# Nanobody contacts on EPS8-like protein 3

The target is epidermal growth factor receptor kinase substrate 8-like protein 3, from Tetrapoda; the chain shown may be one domain of it.

Target sequence: APFPGLARALYEFRGRNPQELSVRMGDTLQVLDQRKKWWLVQDSQGEKGYVPSNILEPLGQGPPNLHPNSSPAEVTAWLKDKGFSRVTVRCLGVLTGHQLLQMSPEELRAVCPEEWRRVLFKLSSVRTSLGVRD

Starting nanobody, numbered sequentially along the chain shown: QVQLQESGGGLVQPGGSLRLSCAASGSISNAPLMGWYRQAPGKQREQVATIFSDGDTDYADSVKGRFTISRDNAKNTVYLQMNSLKPEDTAVYYCNALTLSPSRLLVISWGQGTQVTVSS

The two are predicted to dock like this:
Amino acid sequence: APFPGLARALYEFRGRNPQELSVRMGDTLQVLDQRKKWWLVQDSQGEKGYVPSNILEPLGQGPPNLHPNSSPAEVTAWLKDKGFSRVTVRCLGVLTGHQLLQMSPEELRAVCPEEWRRVLFKLSSVRTSLGVRD
Amino acid sequence: QVQLQESGGGLVQPGGSLRLSCAASGSISNAPLMGWYRQAPGKQREQVATIFSDGDTDYADSVKGRFTISRDNAKNTVYLQMNSLKPEDTAVYYCNALTLSPSRLLVISWGQGTQVTVSS
């Protein structure tokens, strides 16, 4: 079985018994076991429990993906994976995915003058994969 | 938006030293990063040195070991100590600061620049 993998809670879930784990919207969870409707997960405190699969977004083991719900930590990971300089990573990695995806070319050029074209190119690929939205 | 004013540029011989200062109009203690960039005629603006809010620093390879960035949050000032200057260090040096604004997520401020000329 695949192990490990990460998932993000899309909604709050309050556990109803000792086998279920309470999670808040946006929590990153380690997936330990996948069943059709319930996944066994582990939170950052090490607590384990089942959470309904329909509130989880798999993050997977592959290269980091960027999407509007990405946390600053996930944005940072995406920037590192794409090979941007330390300054660019630290500068843009304070942003959420939503915030980063909304930056104009002018803002990118001002913030990261050496790499802004490469950042814009990679962001354009992400915007295309998310649909034709600005 | 913080306003930035550079000073300390000038003419210096190869091997000499200069200390640049960048005074900010407001508090920089919470700025995620501040830095120095430079631009020579006909070239793109390039990173020279960056200092982060946690005190960590980052330098362009061409200046490592010769330049040191520091900041004094009480004076709202960032410094660039430039030693062992070379003719290729000749450029206009710009200070910048990244801040977060309630009305915008990132706000970047740039100074107007100070000329450094290393005579050859």
């Amino acid at each position: 079985a695949p192990f490990p993998g990460l998932a993000r809670a899309l909604y709050e879930f309050r556990g109803r018994n000792p086998q279920e784990l309470s999670v808040r919207m946006g929590d990153t969870l380690q997936v330990l076991d996948q069943r059709k409707k319930w996944w066994l997960v582990q939170d950052s405190q090490g607590e384990k429990g089942y959470v309904p699969s329909n509130i989880l977004e798999p993050l997977g083991q592959g290269p980091p993906n960027l999407h509007p719900n990405s946390s600053p930590a996930e944005v940072t990971a995406w920037l590192k994976d794409k090979g941007f300089s330390r300054v660019t990573v630290r500068c843009l990695g304070v942003l959420t995915g939503h915030q980063l995806l909304q930056m104009s070319p002018e803002e990118l050029r001002a913030v990261c003058p050496e790499e802004w074209r490469r950042v814009l190119f990679k962001l354009s690929s992400v915007r295309t994969s998310l649909g034709v939205r600005d | 938006q913080v306003q930035l004013q550079e000073s300390g540029g000038g003419l210096v011989q190869p091997g000499g030293s200069l200390r640049l200062s960048c005074a900010a109009s407001g508090s920089i203690s919470n700025a995620p990063l501040m830095g120095w960039y430079r631009q020579a005629p006909g070239k793109q603006r390039e990173q020279v040195a960056t200092i982060f809010s946690d005190g960590d620093t980052d330098y362009a390879d061409s200046v490592k070991g010769r330049f040191t960035i520091s900041r004094d949050n009480a004076k709202n000032t960032v410094y660039l100590q430039m030693n062992s200057l070379k003719p290729e260090d000749t450029a206009v040096y710009y200070c910048n600061a990244l801040t977060l604004s309630p009305s915008r997520l990132l706000v970047i401020s740039w100074g107007q620049g100070t000329q450094v000329t290393v005579s050859s």

Every structure and every binding outcome below is computed, read from a structure prediction model's scoring of the interface, and none is measured.

## CDR3 beside Q99, V111 and C91

The first mutant carries L105→H. L105 sits in CDR3 of the binder, where its nonpolar side chain rests against Q99 of the target. The mutant is inferior by the score, so the starting design remains the parent sequence. The model gives no reliable placement for H105, which leaves no new contacts to read. A likely reason is that histidine is more polar than leucine and gives up some of the greasy contact at this spot.

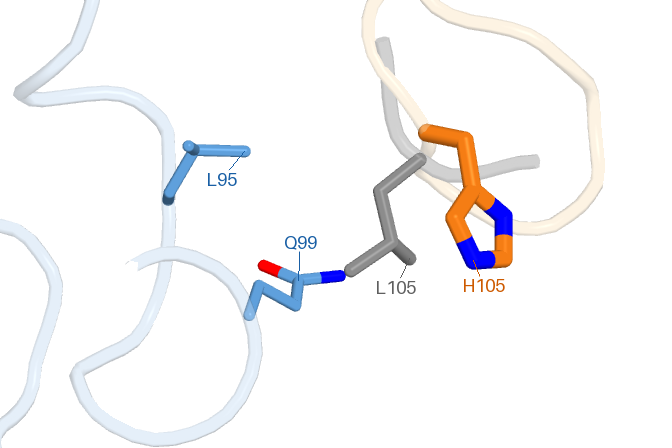
Close-up of L105→H with target residues L95 and Q99; the old side chain is gray, the new one orange and the target blue. Only one of the repeated predictions is pictured each time, with dashes for its possible hydrogen bonds; the text goes by what most predictions agree on, which may be fewer bonds.

The next mutant carries I108→Y, also in CDR3. In the parent sequence, I108 lies against A110 and V111 of the target, two small nonpolar residues. The mutant is predicted to bind much more weakly, and the parent sequence is unchanged. Where Y108 would sit is uncertain in the model. Tyrosine is far larger than isoleucine and brings a polar hydroxyl, so crowding beside A110 and V111 is a reasonable inference.

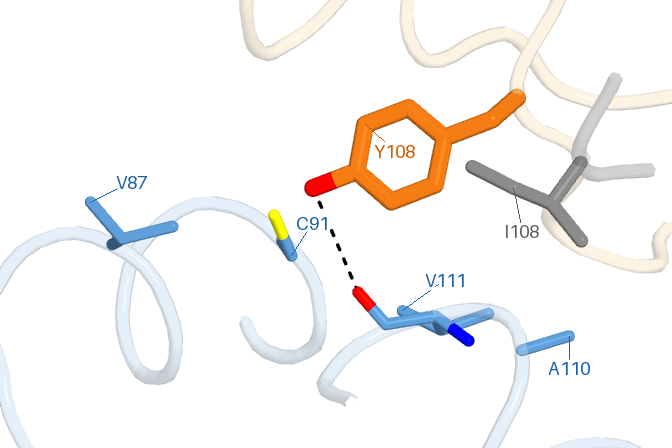
Close-up of I108→Y with target residues V87, C91, A110 and V111.

L98→Y changes a third CDR3 residue. L98 makes nonpolar contact with C91 on a target helix. By the score this mutant is far inferior, and the starting design stays in place as the parent sequence. No dependable contacts can be listed for Y98. As at position 108, a bulky ring replaces a smaller aliphatic side chain, and lack of room is the probable cause.

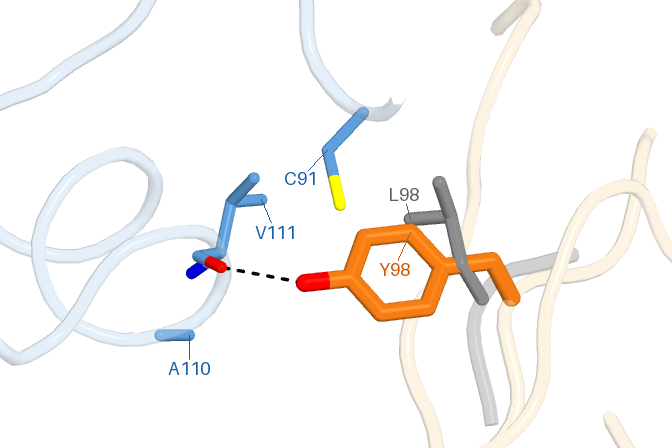
Close-up of L98→Y with target residues C91, A110 and V111.

## CDR2 beside R90

D54→I moves to CDR2. The aspartate at 54 forms a salt bridge with R90 of the target, pairing a negative charge with a positive one. The mutant is predicted to bind much more weakly, so D54 stays. The model is not confident about how I54 would be placed. Isoleucine has no charge to offer R90, and the loss of that pairing probably explains much of the drop.

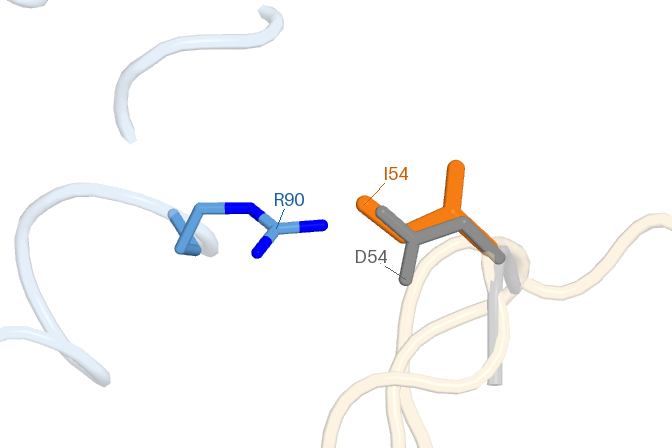
Close-up of D54→I beside target residue R90, with the mutant laid onto the parent's pose.

Two positions earlier in the same loop, F52→I replaces an aromatic side chain that packs on target R90. This mutant too is far inferior by the score, and the parent sequence does not change. The prediction offers no trustworthy contacts for I52. Isoleucine keeps the nonpolar character but lacks the ring, which suggests that the broad aromatic surface matters next to the arginine.

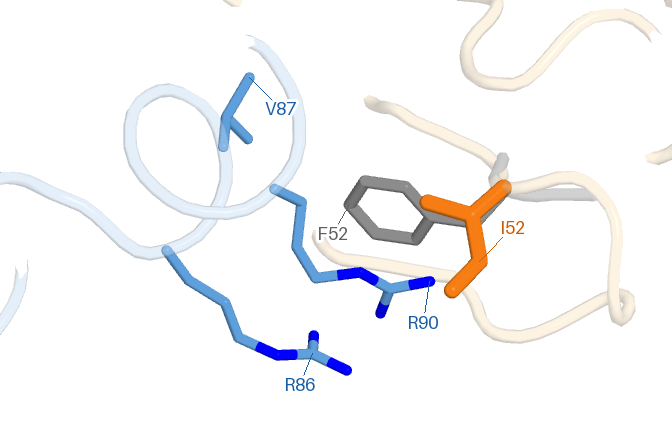
Close-up of F52→I with target residues R86, V87 and R90, with the mutant laid onto the parent's pose.

## CDR3 beside E107, C91 and Q99

R104→H returns to CDR3. In the parent sequence, R104 forms a salt bridge with E107 of the target. The mutant is predicted to bind much more weakly, and R104 is kept. H104 has no well-defined position in the model. Histidine is shorter than arginine and mostly uncharged at neutral pH, so a weakened pairing with E107 is the likely reason.

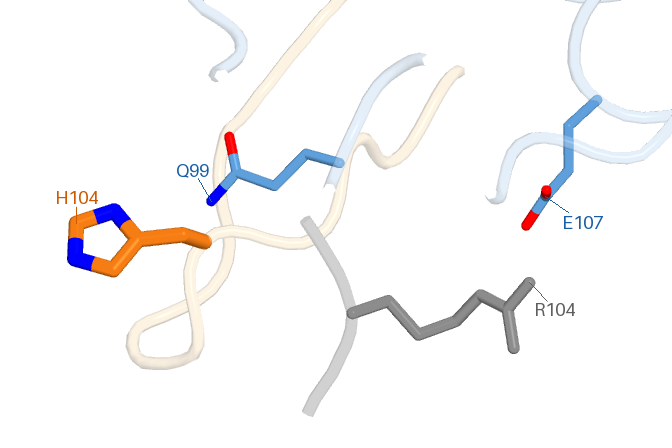
Close-up of R104→H with target residues Q99 and E107, with the mutant laid onto the parent's pose.

L98→I revisits the leucine that touches C91 of the target. Both side chains are nonpolar and contain the same number of atoms; only the branching differs. The mutant is inferior by the score, though by less than the tyrosine at this position, and L98 stays in the parent sequence. The placement of I98 is too uncertain to interpret. Neither size nor polarity accounts for this result, and the contacts do not explain it.

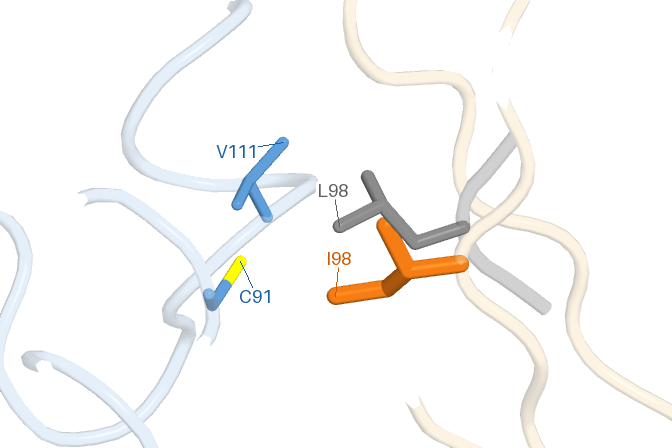
Close-up of L98→I with target residues C91 and V111.

L105→N puts a polar amide where the binder's leucine meets target Q99. On paper, an amide facing an amide could form hydrogen bonds. The mutant is nevertheless predicted to bind more weakly, and the parent sequence carries on unchanged. The model does not resolve a reliable set of contacts for N105. As with histidine here, the probable cost is the loss of nonpolar surface.

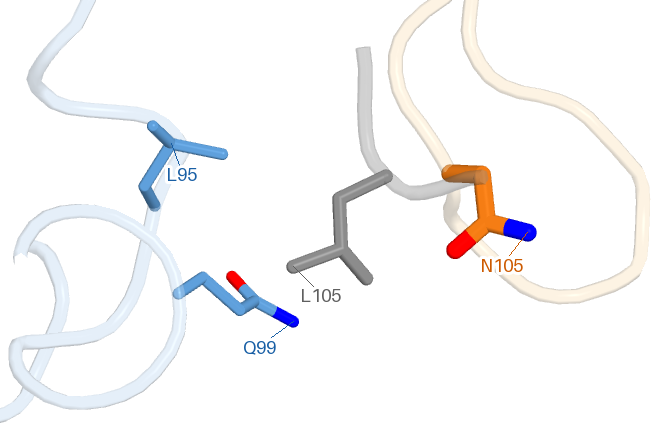
Close-up of L105→N with target residues L95 and Q99, with the mutant laid onto the parent's pose.

## CDR2 at F52, CDR3 at L105

F52→E sets a negative charge in place of the phenylalanine that packs on target R90. A glutamate near an arginine might be expected to pair with it. By the score, however, the mutant is far inferior, and F52 remains. No confident position emerges for E52. Set beside the isoleucine result, this suggests that the aromatic ring is what counts at 52, and that an opposite charge does not replace it.

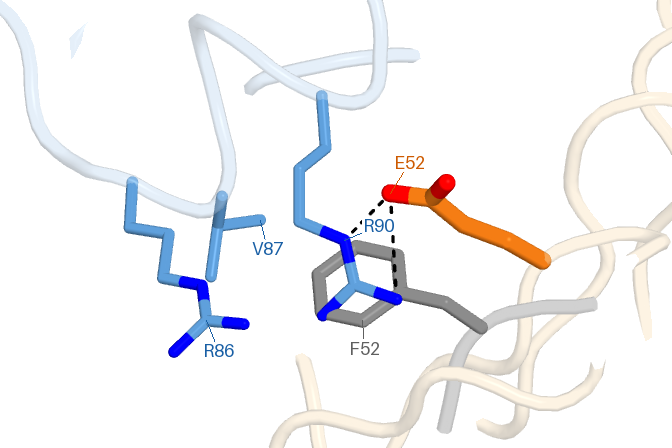
Close-up of F52→E with target residues R86, V87 and R90.

L105→T is another substitution of the leucine against target Q99. Threonine is smaller than leucine and carries a hydroxyl. The mutant is predicted to bind much more weakly, and the starting design is still the parent sequence. The contacts of T105 cannot be read with confidence. Histidine, asparagine and threonine differ in size and shape but are all more polar than leucine, which fits a preference for a nonpolar side chain at this position.

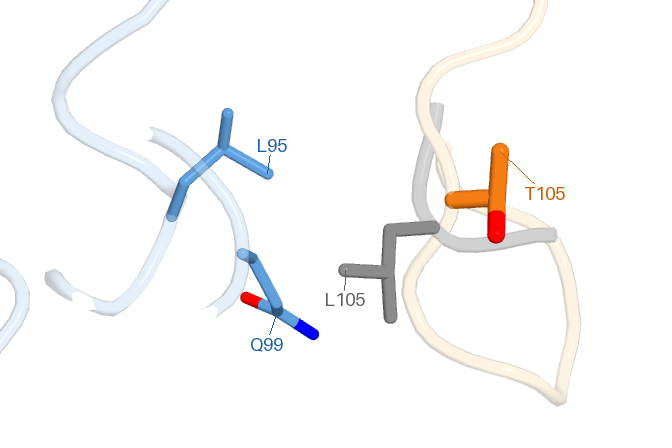
Close-up of L105→T with target residues L95 and Q99.

## CDR1 beside V94

P32→V is a substitution in CDR1. P32 makes no steady contact with the target in the parent sequence, although V94 on a target helix is nearby. The mutant is far superior by the score, and V32 is carried forward into a new parent sequence. V32 now packs on V94. Two nonpolar side chains meeting where there was no lasting contact is the simplest explanation for the gain.

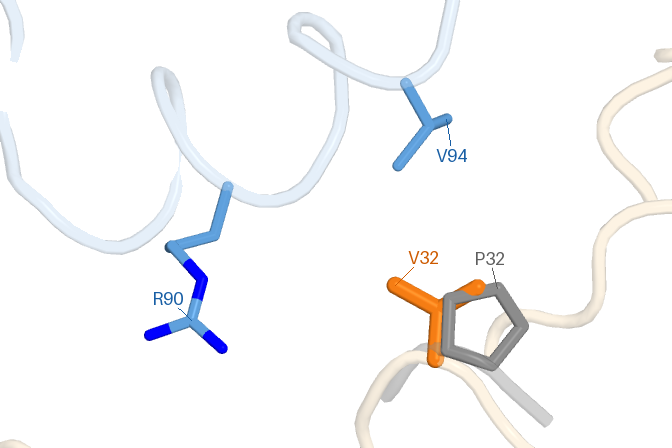
Close-up of P32→V with target residues R90 and V94.

## CDR2 beside R86, CDR3 beside L95 to V111

The next mutant carries two substitutions, D58→H/L106→F. In the current parent sequence, D58 in CDR2 forms a salt bridge with target R86 and also packs on it, while L106 in CDR3 packs on target L95 and V111. The double mutant is predicted to bind much more weakly, so both original residues stay. Neither new side chain is placed with confidence. Histidine gives up the full negative charge facing R86, and phenylalanine is bulkier than leucine. Either change could do harm, and the pair does not show which one matters more.

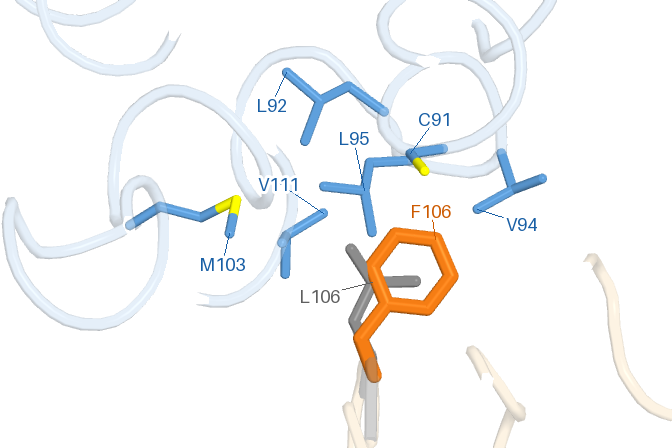
Close-up of L106→F with target residues C91, L92, V94, L95, M103 and V111, with the mutant laid onto the parent's pose.

R104→G/I108→G strips two CDR3 side chains down to hydrogen. With V32 in place, R104 no longer holds a steady contact with the target, while I108 still packs on A110 and V111. The mutant is superior by the score, and both glycines join the parent sequence. G104 comes only lightly against L95 and Q99, and G108 has just a slight contact with A110 and V111. Elsewhere, T50 of the binder loses its packing on target V87. The listed contacts therefore shrink, and they do not explain the gain. Relief of crowding is possible, but the two substitutions are not separated.

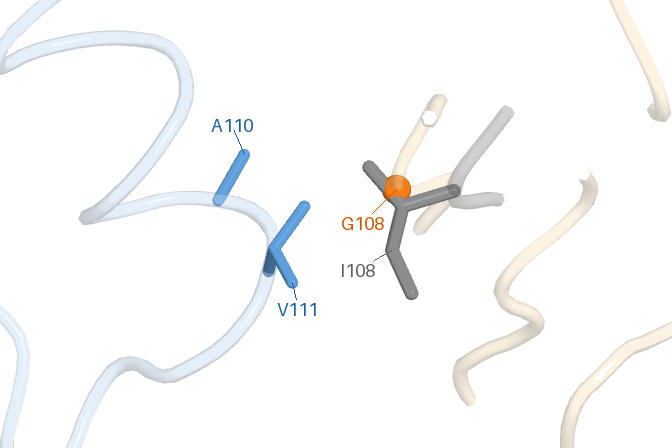
Close-up of I108→G with target residues A110 and V111.

L100→M changes another CDR3 residue, one that packs on target V94 in the parent sequence. Leucine and methionine are both nonpolar and similar in size. The mutant is on a par with the parent sequence by the score, and L100 is retained. M100 packs on L95 instead of V94. One nonpolar contact is exchanged for another, which fits a result that hardly moves.

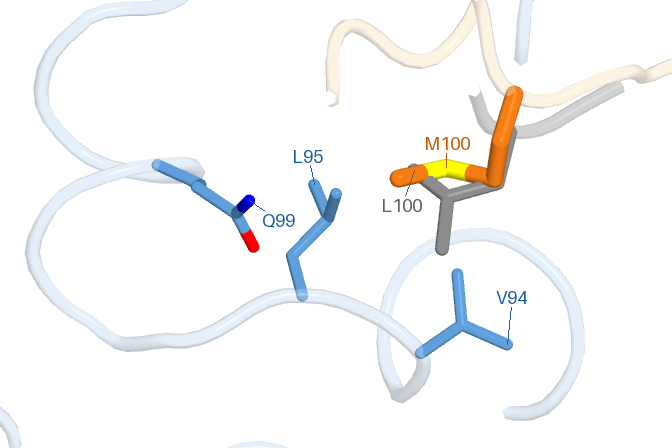
Close-up of L100→M with target residues V94, L95 and Q99.

## CDR2 beside R90, CDR3 beside C91

D54→Y replaces the CDR2 aspartate that forms a salt bridge with R90 of the target. Tyrosine could in principle lay its ring against an arginine. The mutant is predicted to bind much more weakly, and D54 stays in the parent sequence. The model leaves the position of Y54 unsettled. Isoleucine and tyrosine have little in common except that neither carries a negative charge, so the charge itself is the likely need at 54.

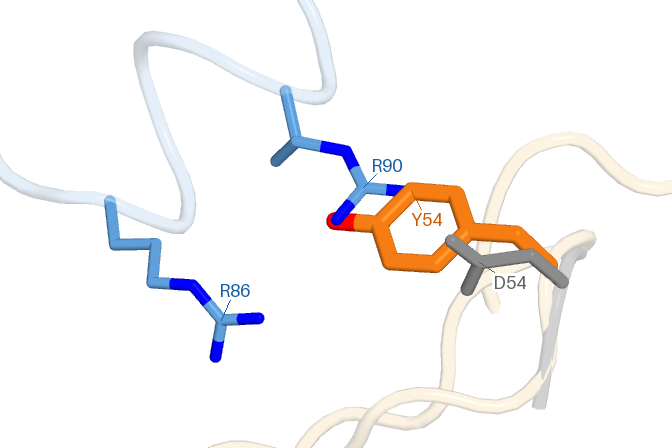
Close-up of D54→Y with target residues R86 and R90, with the mutant laid onto the parent's pose.

L98→V shortens the CDR3 leucine, which in the current parent sequence packs on both C91 and V111 of the target. The mutant is superior by the score, and V98 is carried forward. V98 keeps both contacts. Around it, T50 packs on target V87 again, D56 gains a salt bridge with R90, and L106 packs on L92, while Q47 loses its packing on V87. A smaller nonpolar side chain may let the neighboring residues settle more closely. Tyrosine, which is larger, and isoleucine, which is not smaller, both scored below leucine here, but in the starting design, so the comparison is not exact.

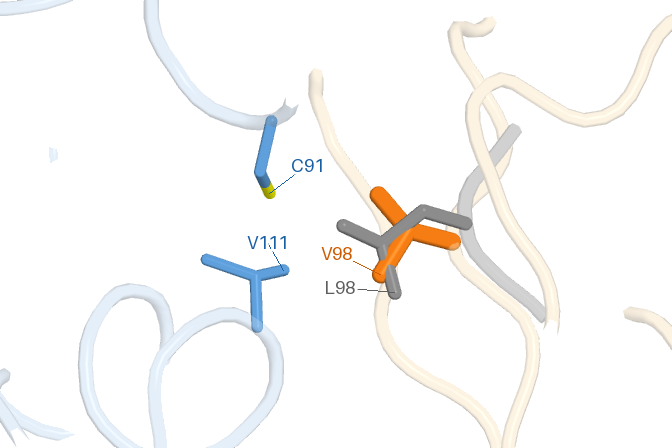
Close-up of L98→V with target residues C91 and V111.

## CDR1 beside C91, CDR2 beside R90

L33→F/F52→R joins a CDR1 substitution to one in CDR2. L33 packs on target C91, and F52 packs on V87 and R90. The double mutant is far inferior by the score, and the parent sequence keeps L33 and F52. F33 packs on R90 as well as C91, but R52 places a positive charge close to the positive R90. The whole pose shifts: V32 loses V94, T50 loses V87, and D54 loses its salt bridge with R90. Repulsion between like charges is a plausible contributor, though the share due to F33 is unknown.

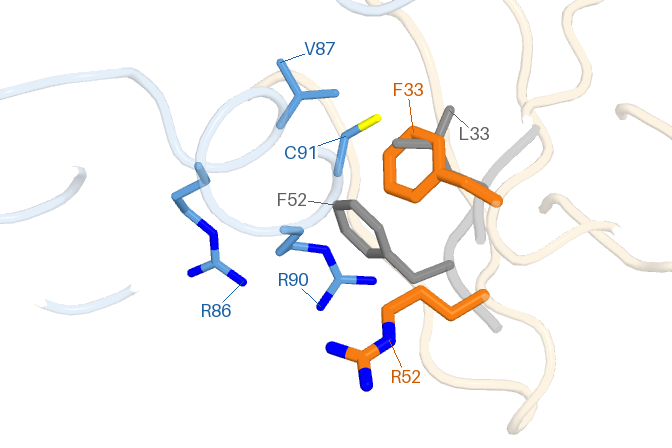
Close-up of L33→F/F52→R with target residues R86, V87, R90 and C91.

## The whole interface

The best design overall is the starting nanobody with P32→V, L98→V, R104→G and I108→G. It is predicted to bind far more tightly than the starting design, and its modelled interface is confident.

Final nanobody sequence: QVQLQESGGGLVQPGGSLRLSCAASGSISNAVLMGWYRQAPGKQREQVATIFSDGDTDYADSVKGRFTISRDNAKNTVYLQMNSLKPEDTAVYYCNAVTLSPSGLLVGSWGQGTQVTVSS

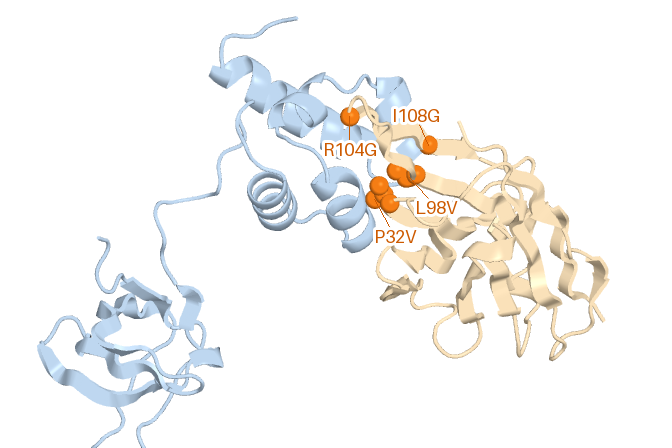
The whole final complex, with the target in pale blue, the binder in pale orange and the side chains that differ from the start as orange spheres.

## What this target wants from a binder

The predictions favor a binder that answers two features of the target side by side: the positive charges of R86 and R90, and the nonpolar surface around C91, V94 and V111.

For the arginines, negative side chains in CDR2 suit best. D54 pairs with R90, D58 with R86, and D56 with both in the final design. Both uncharged replacements tried at 54 score far lower. The evidence at 58 is weaker, because its histidine arrived together with a change at 106, and 56 is untested. Between these charges, F52 packs on V87 and R90. Isoleucine and glutamate both fail to replace it in the predictions, and arginine does no better in a double mutant, so an aromatic residue is the one to keep.

For the nonpolar surface, modest aliphatic side chains are favored. Valine at 32 reaches V94, and valine at 98 sits against C91 and V111. L33 and L106 also pack here, and the larger phenylalanine appears only in losing double mutants at both positions, so its own effect is unproven. At 105 leucine outscores three more polar residues, all tested in the starting design.

Positions 104 and 108 call for more caution. Histidine at 104 and tyrosine at 108 score far lower in the starting design, yet glycine at both together is favored once V32 is present. That supports little bulk at this end of CDR3, without showing which glycine helps.

The framework residues Y37, Q47 and W110 also touch the target, around A110, P113 and E114, but none was varied, so keeping them is the cautious choice. What to avoid is clearer: a positive charge facing R90, the loss of the aspartate at 54, and a large ring at 98 or 108.